# Single swaps in a nanobody against an Ancylostoma tissue metalloprotease inhibitor

The target was a tissue metalloprotease inhibitor from Ancylostoma.

Target sequence: MRVAIVFIACFAVAHACKCEKKPRPPLEKLLCQSQFVTHAKVTKKRIDGYFIYYDLEHKEVYKPKDRSIPIELFSWREKENCGVPDLEEGKEYLIGGKVTDYGDGDLVISVSRCDLLRNWTDVSGEEKKLLGTFKCENQS

Starting nanobody, numbered sequentially along the chain: EVQLVESGGGVVQPGGSLRLSCVASRITIKTRMMAWYRQTPGNQRDWLATILENGKGLYADSVKGRFTVSRDNAKNTVYLQMNSLRPEDTALYYCRDQAKHYWGQGTLVTVSS

Predicted complex (target, then binder):
């Protein structure tokens, strides 16, 4: 009498961040893909809707060497946008990502899950040597 | 210098509608995520909505289904269409470049019977 089989596809389609399904590139490749690279301490975290802002204390900026970068780091919050919601205040990281220059003298730095992001305590002495010496063939 | 100028606020009855405008100068909104916030006295500014570069709108739960963010790239203007307004929507409304901390002076919306 009443067999209406309604196939409701409940789409919780979390479009997972695609780069997380692949092996991470080696450090040198991530360094060269990055527009900024910094050893920094996170001093403040602010969540704002779908976005997260981290204040950074830059311990050493490896790239670029010829200009300063802002202390505020921008990220998406959610994983489907490759966001980085899980940096902790008081902890130090190796961070590399994108620099956006809007042409008004204000730069924005941002990071995604697909970019360079490491706990500083996991960065080996040999990797720290690479941070001081790496060279890239970009911009040829 | 970047300027964002909000307008369109006013007094409206509960259940009414308003459309806010934010005219930008010295930046091109087409390549940016533009956002709306509101502030009540004694509180921090609350995020309401963001329009992405591709035109998709993101919304806070408190306004989803009632508010719509849009833009007109030719006029360099962002809009917030506010429908089914409630007394708790009374606030000073600001627009912003989501990735930066540029704020306008805001436009006041008062919802009262």
């Amino acid at each position: 009498m009443r067999v209406a089989i309604v196939f409701i596809a409940c789409f919780a389609v979390a479009h997972a961040c695609k780069c997380e399904k692949k092996p991470r590139p080696p450090l040198e490749k991530l360094l060269c893909q990055s527009q900024f690279v910094t050893h920094a301490k996170v001093t403040k975290k602010r969540i704002d809707g779908y976005f997260i802002y981290y204040d950074l204390e830059h311990k050493e900026v490896y790239k670029p060497k010829d200009r300063s970068i802002p202390i505020e780091l921008f990220s998406w919050r959610e994983k489907e946008n490759c966001g980085v919601p899980d940096l902790e205040e008081g902890k130090e990281y190796l961070i590399g990502g994108k620099v956006t220059d809007y042409g008004d003298g204000d730069l924005v730095i941002s990071v995604s899950r697909c970019d360079l992001l490491r706990n500083w305590t996991d960065v080996s002495g040999e990797e720290k040597k690479l941070l001081g010496t790496f060279k890239c063939e970009n911009q040829s | 210098e970047v300027q964002l100028v909000e307008s369109g606020g006013g007094v409206v009855q509960p259940g009414g509608s308003l459309r806010l405008s934010c005219v930008a100068s010295r930046i091109t909104i087409k390549t940016r995520m533009m956002a709306w916030y509101r502030q009540t006295p004694g509180n921090q500014r609350d995020w309401l909505a963001t329009i992405l570069e591709n035109g998709k709108g993101l919304y806070a739960d408190s306004v989803k289904g009632r508010f719509t963010v849009s833009r007109d790239n030719a006029k360099n203007t962002v809009y917030l269409q506010m429908n089914s307004l409630r007394p708790e929507d009374t606030a000073l409304y600001y627009c912003r470049d989501q990735a930066k901390h540029y704020w306008g002076q805001g436009t006041l919306v008062t919802v009262s019977s």

All structures and effects on binding described here were computed, not measured.

## Step 1: L58D

The CDR2 swap L58D scored far below the starting design and was dropped. The binder's L58 had rested against the aromatic target residues Y50 and W76. With aspartate there, the nanobody could not be placed reliably on the target, so no new contacts could be assigned. A short, charged side chain was probably a poor substitute for leucine, since it would cover less of the rings and be costly to remove from water.

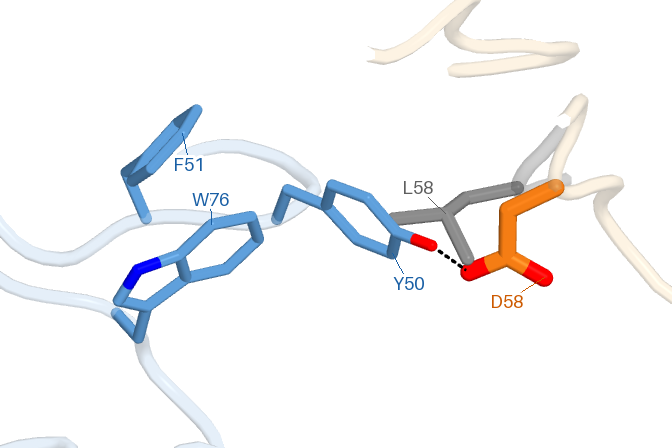
L58D with target residues Y50, F51 and W76, showing the old side chain in gray, the new one in orange and the target's residues in blue. Only one of the repeated predictions is pictured each time, with dashes for its possible hydrogen bonds; the text follows the consensus of the predictions, so the two can differ.

## Step 2: A99N

With A99N in CDR3, predicted affinity was higher, and the variant became the best design so far. Alanine had touched only the target's V108. Asparagine kept that contact, reached target F74 and formed a hydrogen bond to target Y53.

Elsewhere, binder T31 gained a backbone hydrogen bond to target Y102, while binder K100 lost its packing against target D106 and V108, as did binder H101 against target E72. The gain plausibly came from a side chain that filled more space and also offered a polar partner to the Y53 hydroxyl.

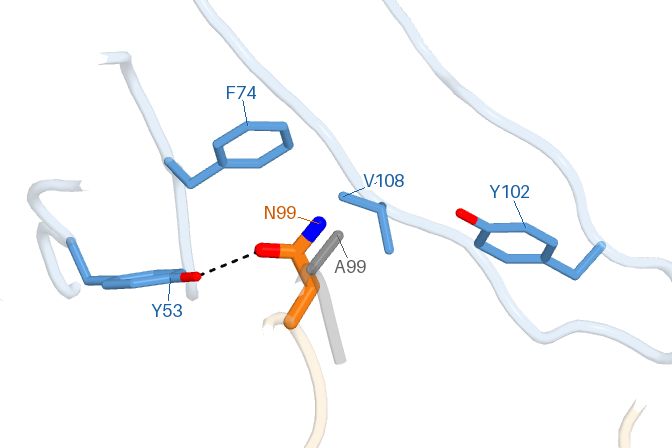
A99N with target residues Y53, F74, Y102 and V108.

## Step 3: H101N

The modelled interaction became much weaker with H101N in CDR3, and histidine was retained. The binder's H101 had donated a hydrogen bond to target E72, whereas asparagine found no lasting partner, perhaps because its reach was shorter.

Binder R32 also traded its salt bridge with target D106 for one with D104, and binder T31 lost its backbone hydrogen bond to target Y102. Renewed packing of binder K100 against target D106 evidently did not compensate.

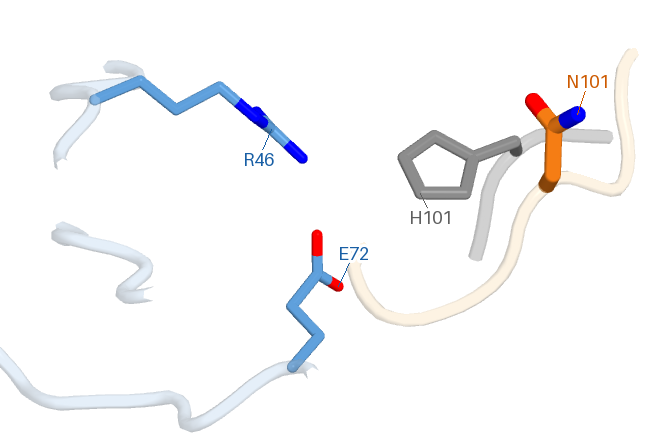
H101N with target residues R46 and E72.

## Step 4: K56I

K56I in CDR2 came out ahead in the prediction and was carried forward alongside A99N. Neither lysine nor isoleucine made a persistent contact with the target, so the contacts did not explain the gain. A β-branched residue might have favored a suitable local backbone shape, but this remained conjecture.

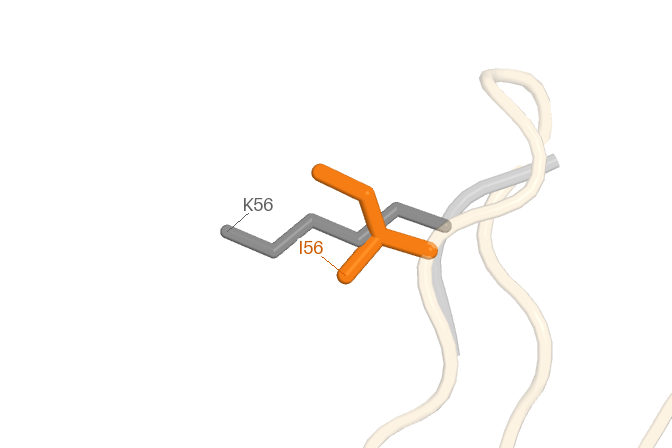
K56I, with no target residue near enough to be drawn.

## Step 5: Y59V

Y59V, also in CDR2, was predicted to destabilize the complex greatly and was discarded. Tyrosine and valine alike only grazed the target's Y50, so direct contact accounted for little of the result.

Farther away, binder T31 lost its backbone hydrogen bond to target Y102 and binder R32 lost its salt bridge to target D106, although binder K100 came to lie against target Y102. The large ring at position 59 may have supported the nanobody's own structure and thereby helped to position the binding loops.

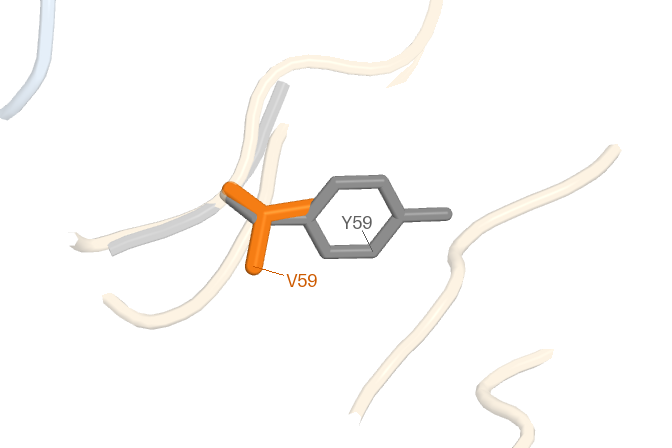
Y59V, with no target residue close enough to appear.

## Step 6: T31R

The CDR1 swap T31R scored above the best design so far and was kept, giving T31R/K56I/A99N. Threonine had contributed only a backbone hydrogen bond to target Y102. Arginine preserved it, lay against that same tyrosine and added a hydrogen bond to the backbone of target D101.

Binder Q98 also gained a hydrogen bond to target D48, and binder R96 no longer sat close to the like-charged target R46. Arginine probably suited position 31 because its long side chain could cover an aromatic surface while still donating hydrogen bonds at its tip.

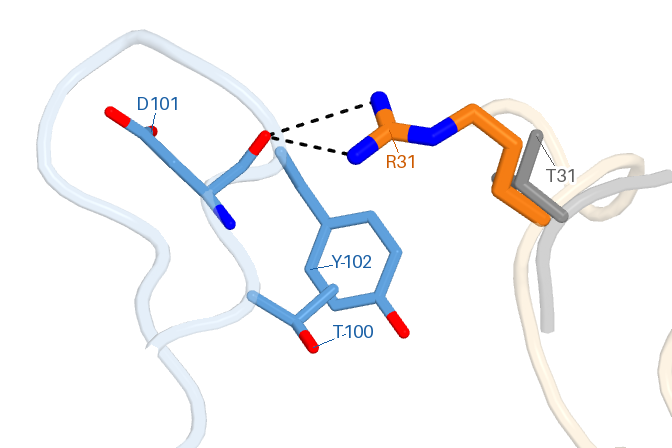
T31R with target residues T100, D101 and Y102.

## Step 7: L52Y

L52Y in CDR2 came out far behind in the prediction, so leucine stayed. The binder's L52 had been in contact with target W76, and the tyrosine variant yielded no dependable model of the complex. Although aromatic rings often pair well, this site may have lacked room for a larger, more rigid side chain.

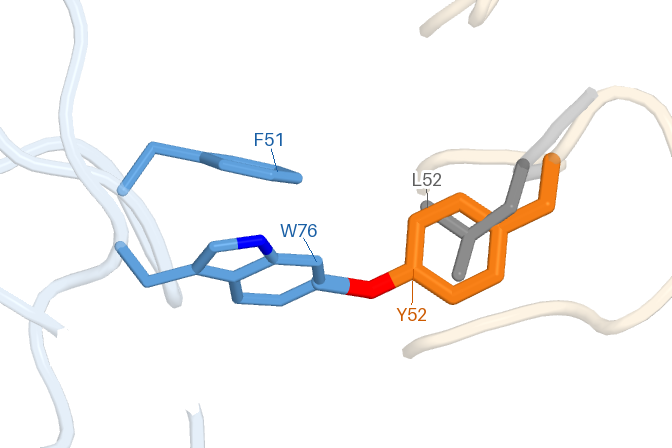
L52Y with target residues F51 and W76.

## Step 8: N99L

Predicted affinity was much lower with N99L, which was not kept. Leucine touched the same target residues as asparagine, namely Y53, F74 and V108, but could not form the hydrogen bond to Y53. The backbone hydrogen bond between binder R31 and target Y102 also disappeared, as did the bond between binder Q98 and target D48.

New contacts from binder R32, T50 and Y102 to target D104, F51 and D106, respectively, did not rescue the variant. Because leucine and asparagine are similar in size and shape, the comparison suggested that the polar amide was what mattered at position 99.

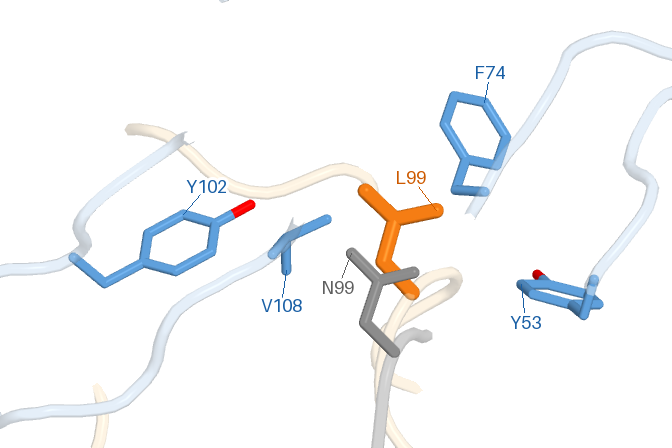
N99L with target residues Y53, F74, Y102 and V108.

## Step 9: H101N

H101N, now made in the T31R/K56I/A99N background, scored below the best design so far and was again dropped. The hydrogen bond to target E72 was lost with no stable replacement, and binder R96 moved back near the positively charged target R46. The penalty was smaller than in step 3, but its appearance in both backgrounds supported a real role for the histidine's bond to E72 in the model.

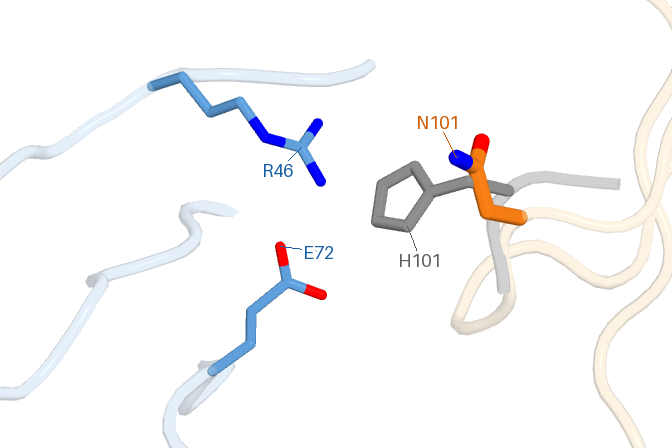
H101N beside the target's R46 and E72.

## Step 10: R96K

The CDR3 swap R96K left predicted affinity essentially unchanged, and arginine remained in place. The binder's R96 had formed a salt bridge with target D48, while lysine held no consistent contact with the target. The bridge therefore seemed to add little on balance, possibly because its attraction was offset by the cost of stripping water from the charges.

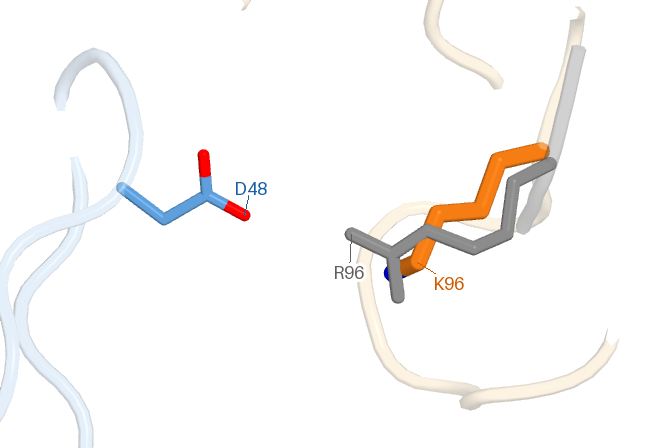
R96K with target residue D48.

## Step 11: K100Y

K100Y in CDR3 made the modelled interaction far weaker and was rejected. Lysine had formed a salt bridge with target D106 and a hydrogen bond to the backbone of target L107. Tyrosine retained a bond to that backbone and spread across target Y102, D106, L107 and V108, but it could not pair with the aspartate's charge.

Hydrogen bonds from binder R31, Q98 and H101 to target Y102, D48 and E72, respectively, were lost, and binder R96 approached target R46. The binder's own Y102 did gain contact with target D106. Broader packing apparently could not make up for the missing charge and the disturbed polar contacts.

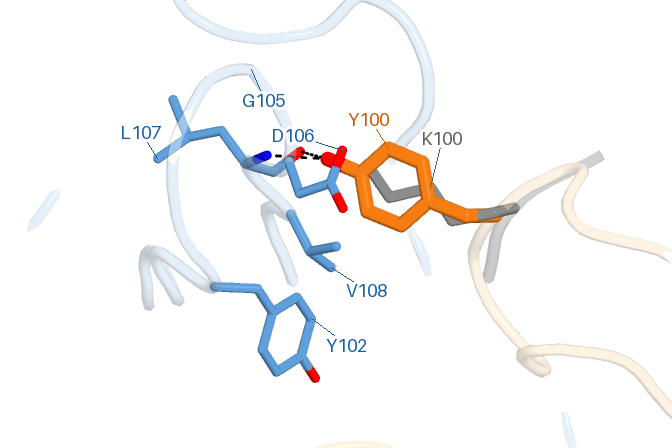
K100Y with target residues Y102, G105, D106, L107 and V108.

## Step 12: N99F

The N99F variant fell far behind in the prediction, and asparagine was retained. Phenylalanine added target F51 to the existing contacts with Y53, F74 and V108, but gave up the hydrogen bond to Y53. Binder M33 also parted from target F74, and binder Q98 lost its hydrogen bond to target D48.

The ring may have crowded its neighbors. Taken with alanine and leucine, however, the result pointed to a simpler pattern: every nonpolar residue tried at position 99 did worse than the one able to hydrogen-bond to Y53.

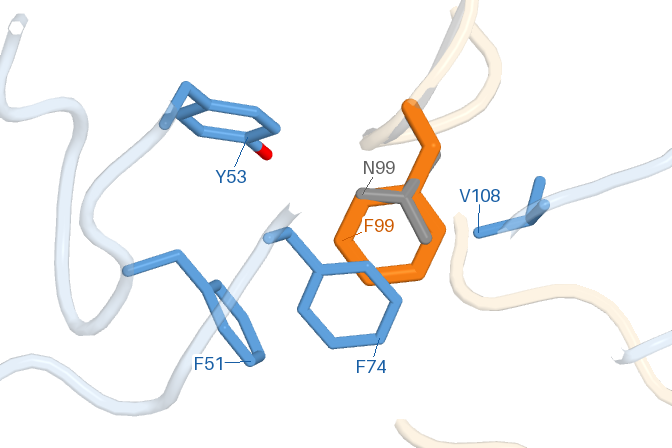
N99F with target residues F51, Y53, F74 and V108.

## Step 13: R31V

R31V was predicted to destabilize the complex and was set aside. Valine still touched target Y102, but both the hydrogen bond to the backbone of target D101 and the backbone hydrogen bond to Y102 were gone. Binder R32 switched from target D106 to D104, and binder K100 lost its bond to the backbone of target L107.

Valine and the original threonine are both short and β-branched, and both scored below arginine. Position 31 thus appeared to reward length combined with a hydrogen-bonding tip.

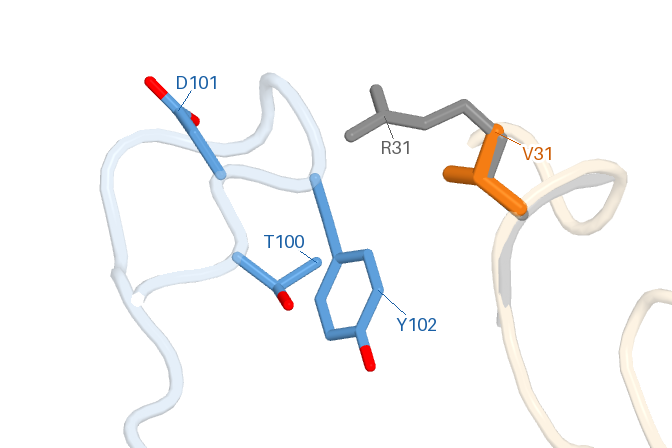
R31V with target residues T100, D101 and Y102.

## Step 14: R32M

With R32M in CDR1, predicted affinity was far lower, and the swap was not adopted. Methionine preserved arginine's contact with target Y102 but could not form its salt bridge with target D106.

Hydrogen bonds from binder R31, Q98 and K100 to target Y102, D48 and L107, respectively, also vanished, while K100 gained contact with target V108. The positive charge at position 32 probably helped to anchor CDR1, in a way that a long, neutral side chain could not.

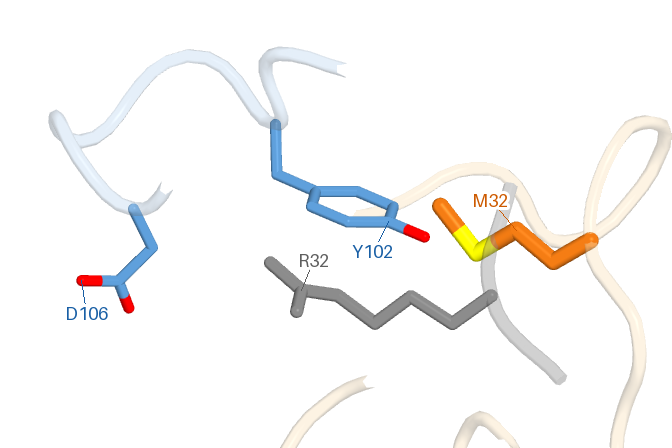
R32M with target residues Y102 and D106.

## Step 15: K100A

K100A scored below the best design so far, so lysine stayed. Alanine made no enduring contact with the target, forfeiting the salt bridge to D106 and the hydrogen bond to the L107 backbone. Binder R31 also let go of target D101 and Y102, while binder R32 gained a salt bridge with target D104. Since neither a small nor a large neutral residue matched lysine, its charge was the likely advantage.

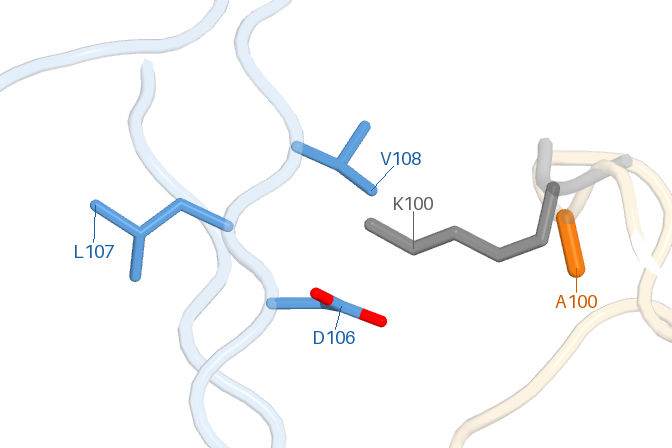
K100A with target residues D106, L107 and V108.

## T31R/K56I/A99N

The best design overall carried T31R/K56I/A99N. It scored far above the starting nanobody, and its interface was predicted with confidence.

Final sequence: EVQLVESGGGVVQPGGSLRLSCVASRITIKRRMMAWYRQTPGNQRDWLATILENGIGLYADSVKGRFTVSRDNAKNTVYLQMNSLRPEDTALYYCRDQNKHYWGQGTLVTVSS

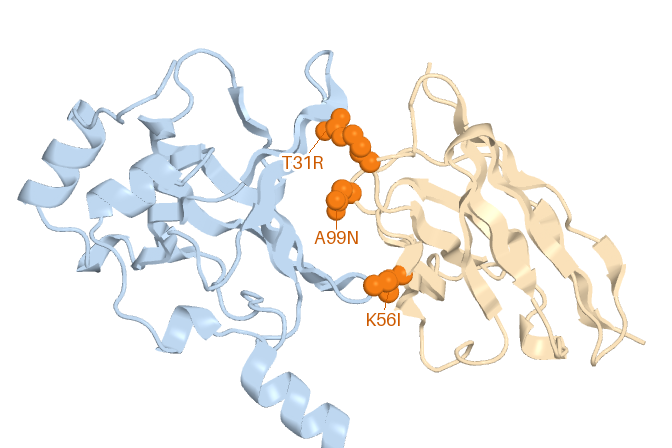
The whole final complex, with the target in pale blue, the binder in pale orange and the side chains that differ from the start as orange spheres.

The predictions favored a binder that covered the aromatic side chains on the target's strands and supplied partners for the polar groups around them. On the binder, this meant a long hydrogen-bond donor at position 31 for target D101 and Y102, and positive charges at 32 and 100 for target D106. It also meant asparagine at 99 for target Y53 and histidine at 101 for target E72. Leucines at 52 and 58 suited the aromatic patch around target W76, while isoleucine at 56 and tyrosine at 59 were preferred despite little or no direct contact.

Binder M33, Y37, W47 and Q98 completed the interface, together meeting target D48, G49, Y50, F51, Y53 and F74, but they were never varied. Position 96 accepted either arginine or lysine.

The predictions disfavored aspartate at binder position 58, a bulky ring at 52, valine at 59, short branched residues at 31, nonpolar residues at 99, asparagine at 101 and loss of charge at 32 or 100. Wherever extra packing came at the expense of the hydrogen bond to target Y53 or a salt bridge to target D106, they favored keeping the polar contact.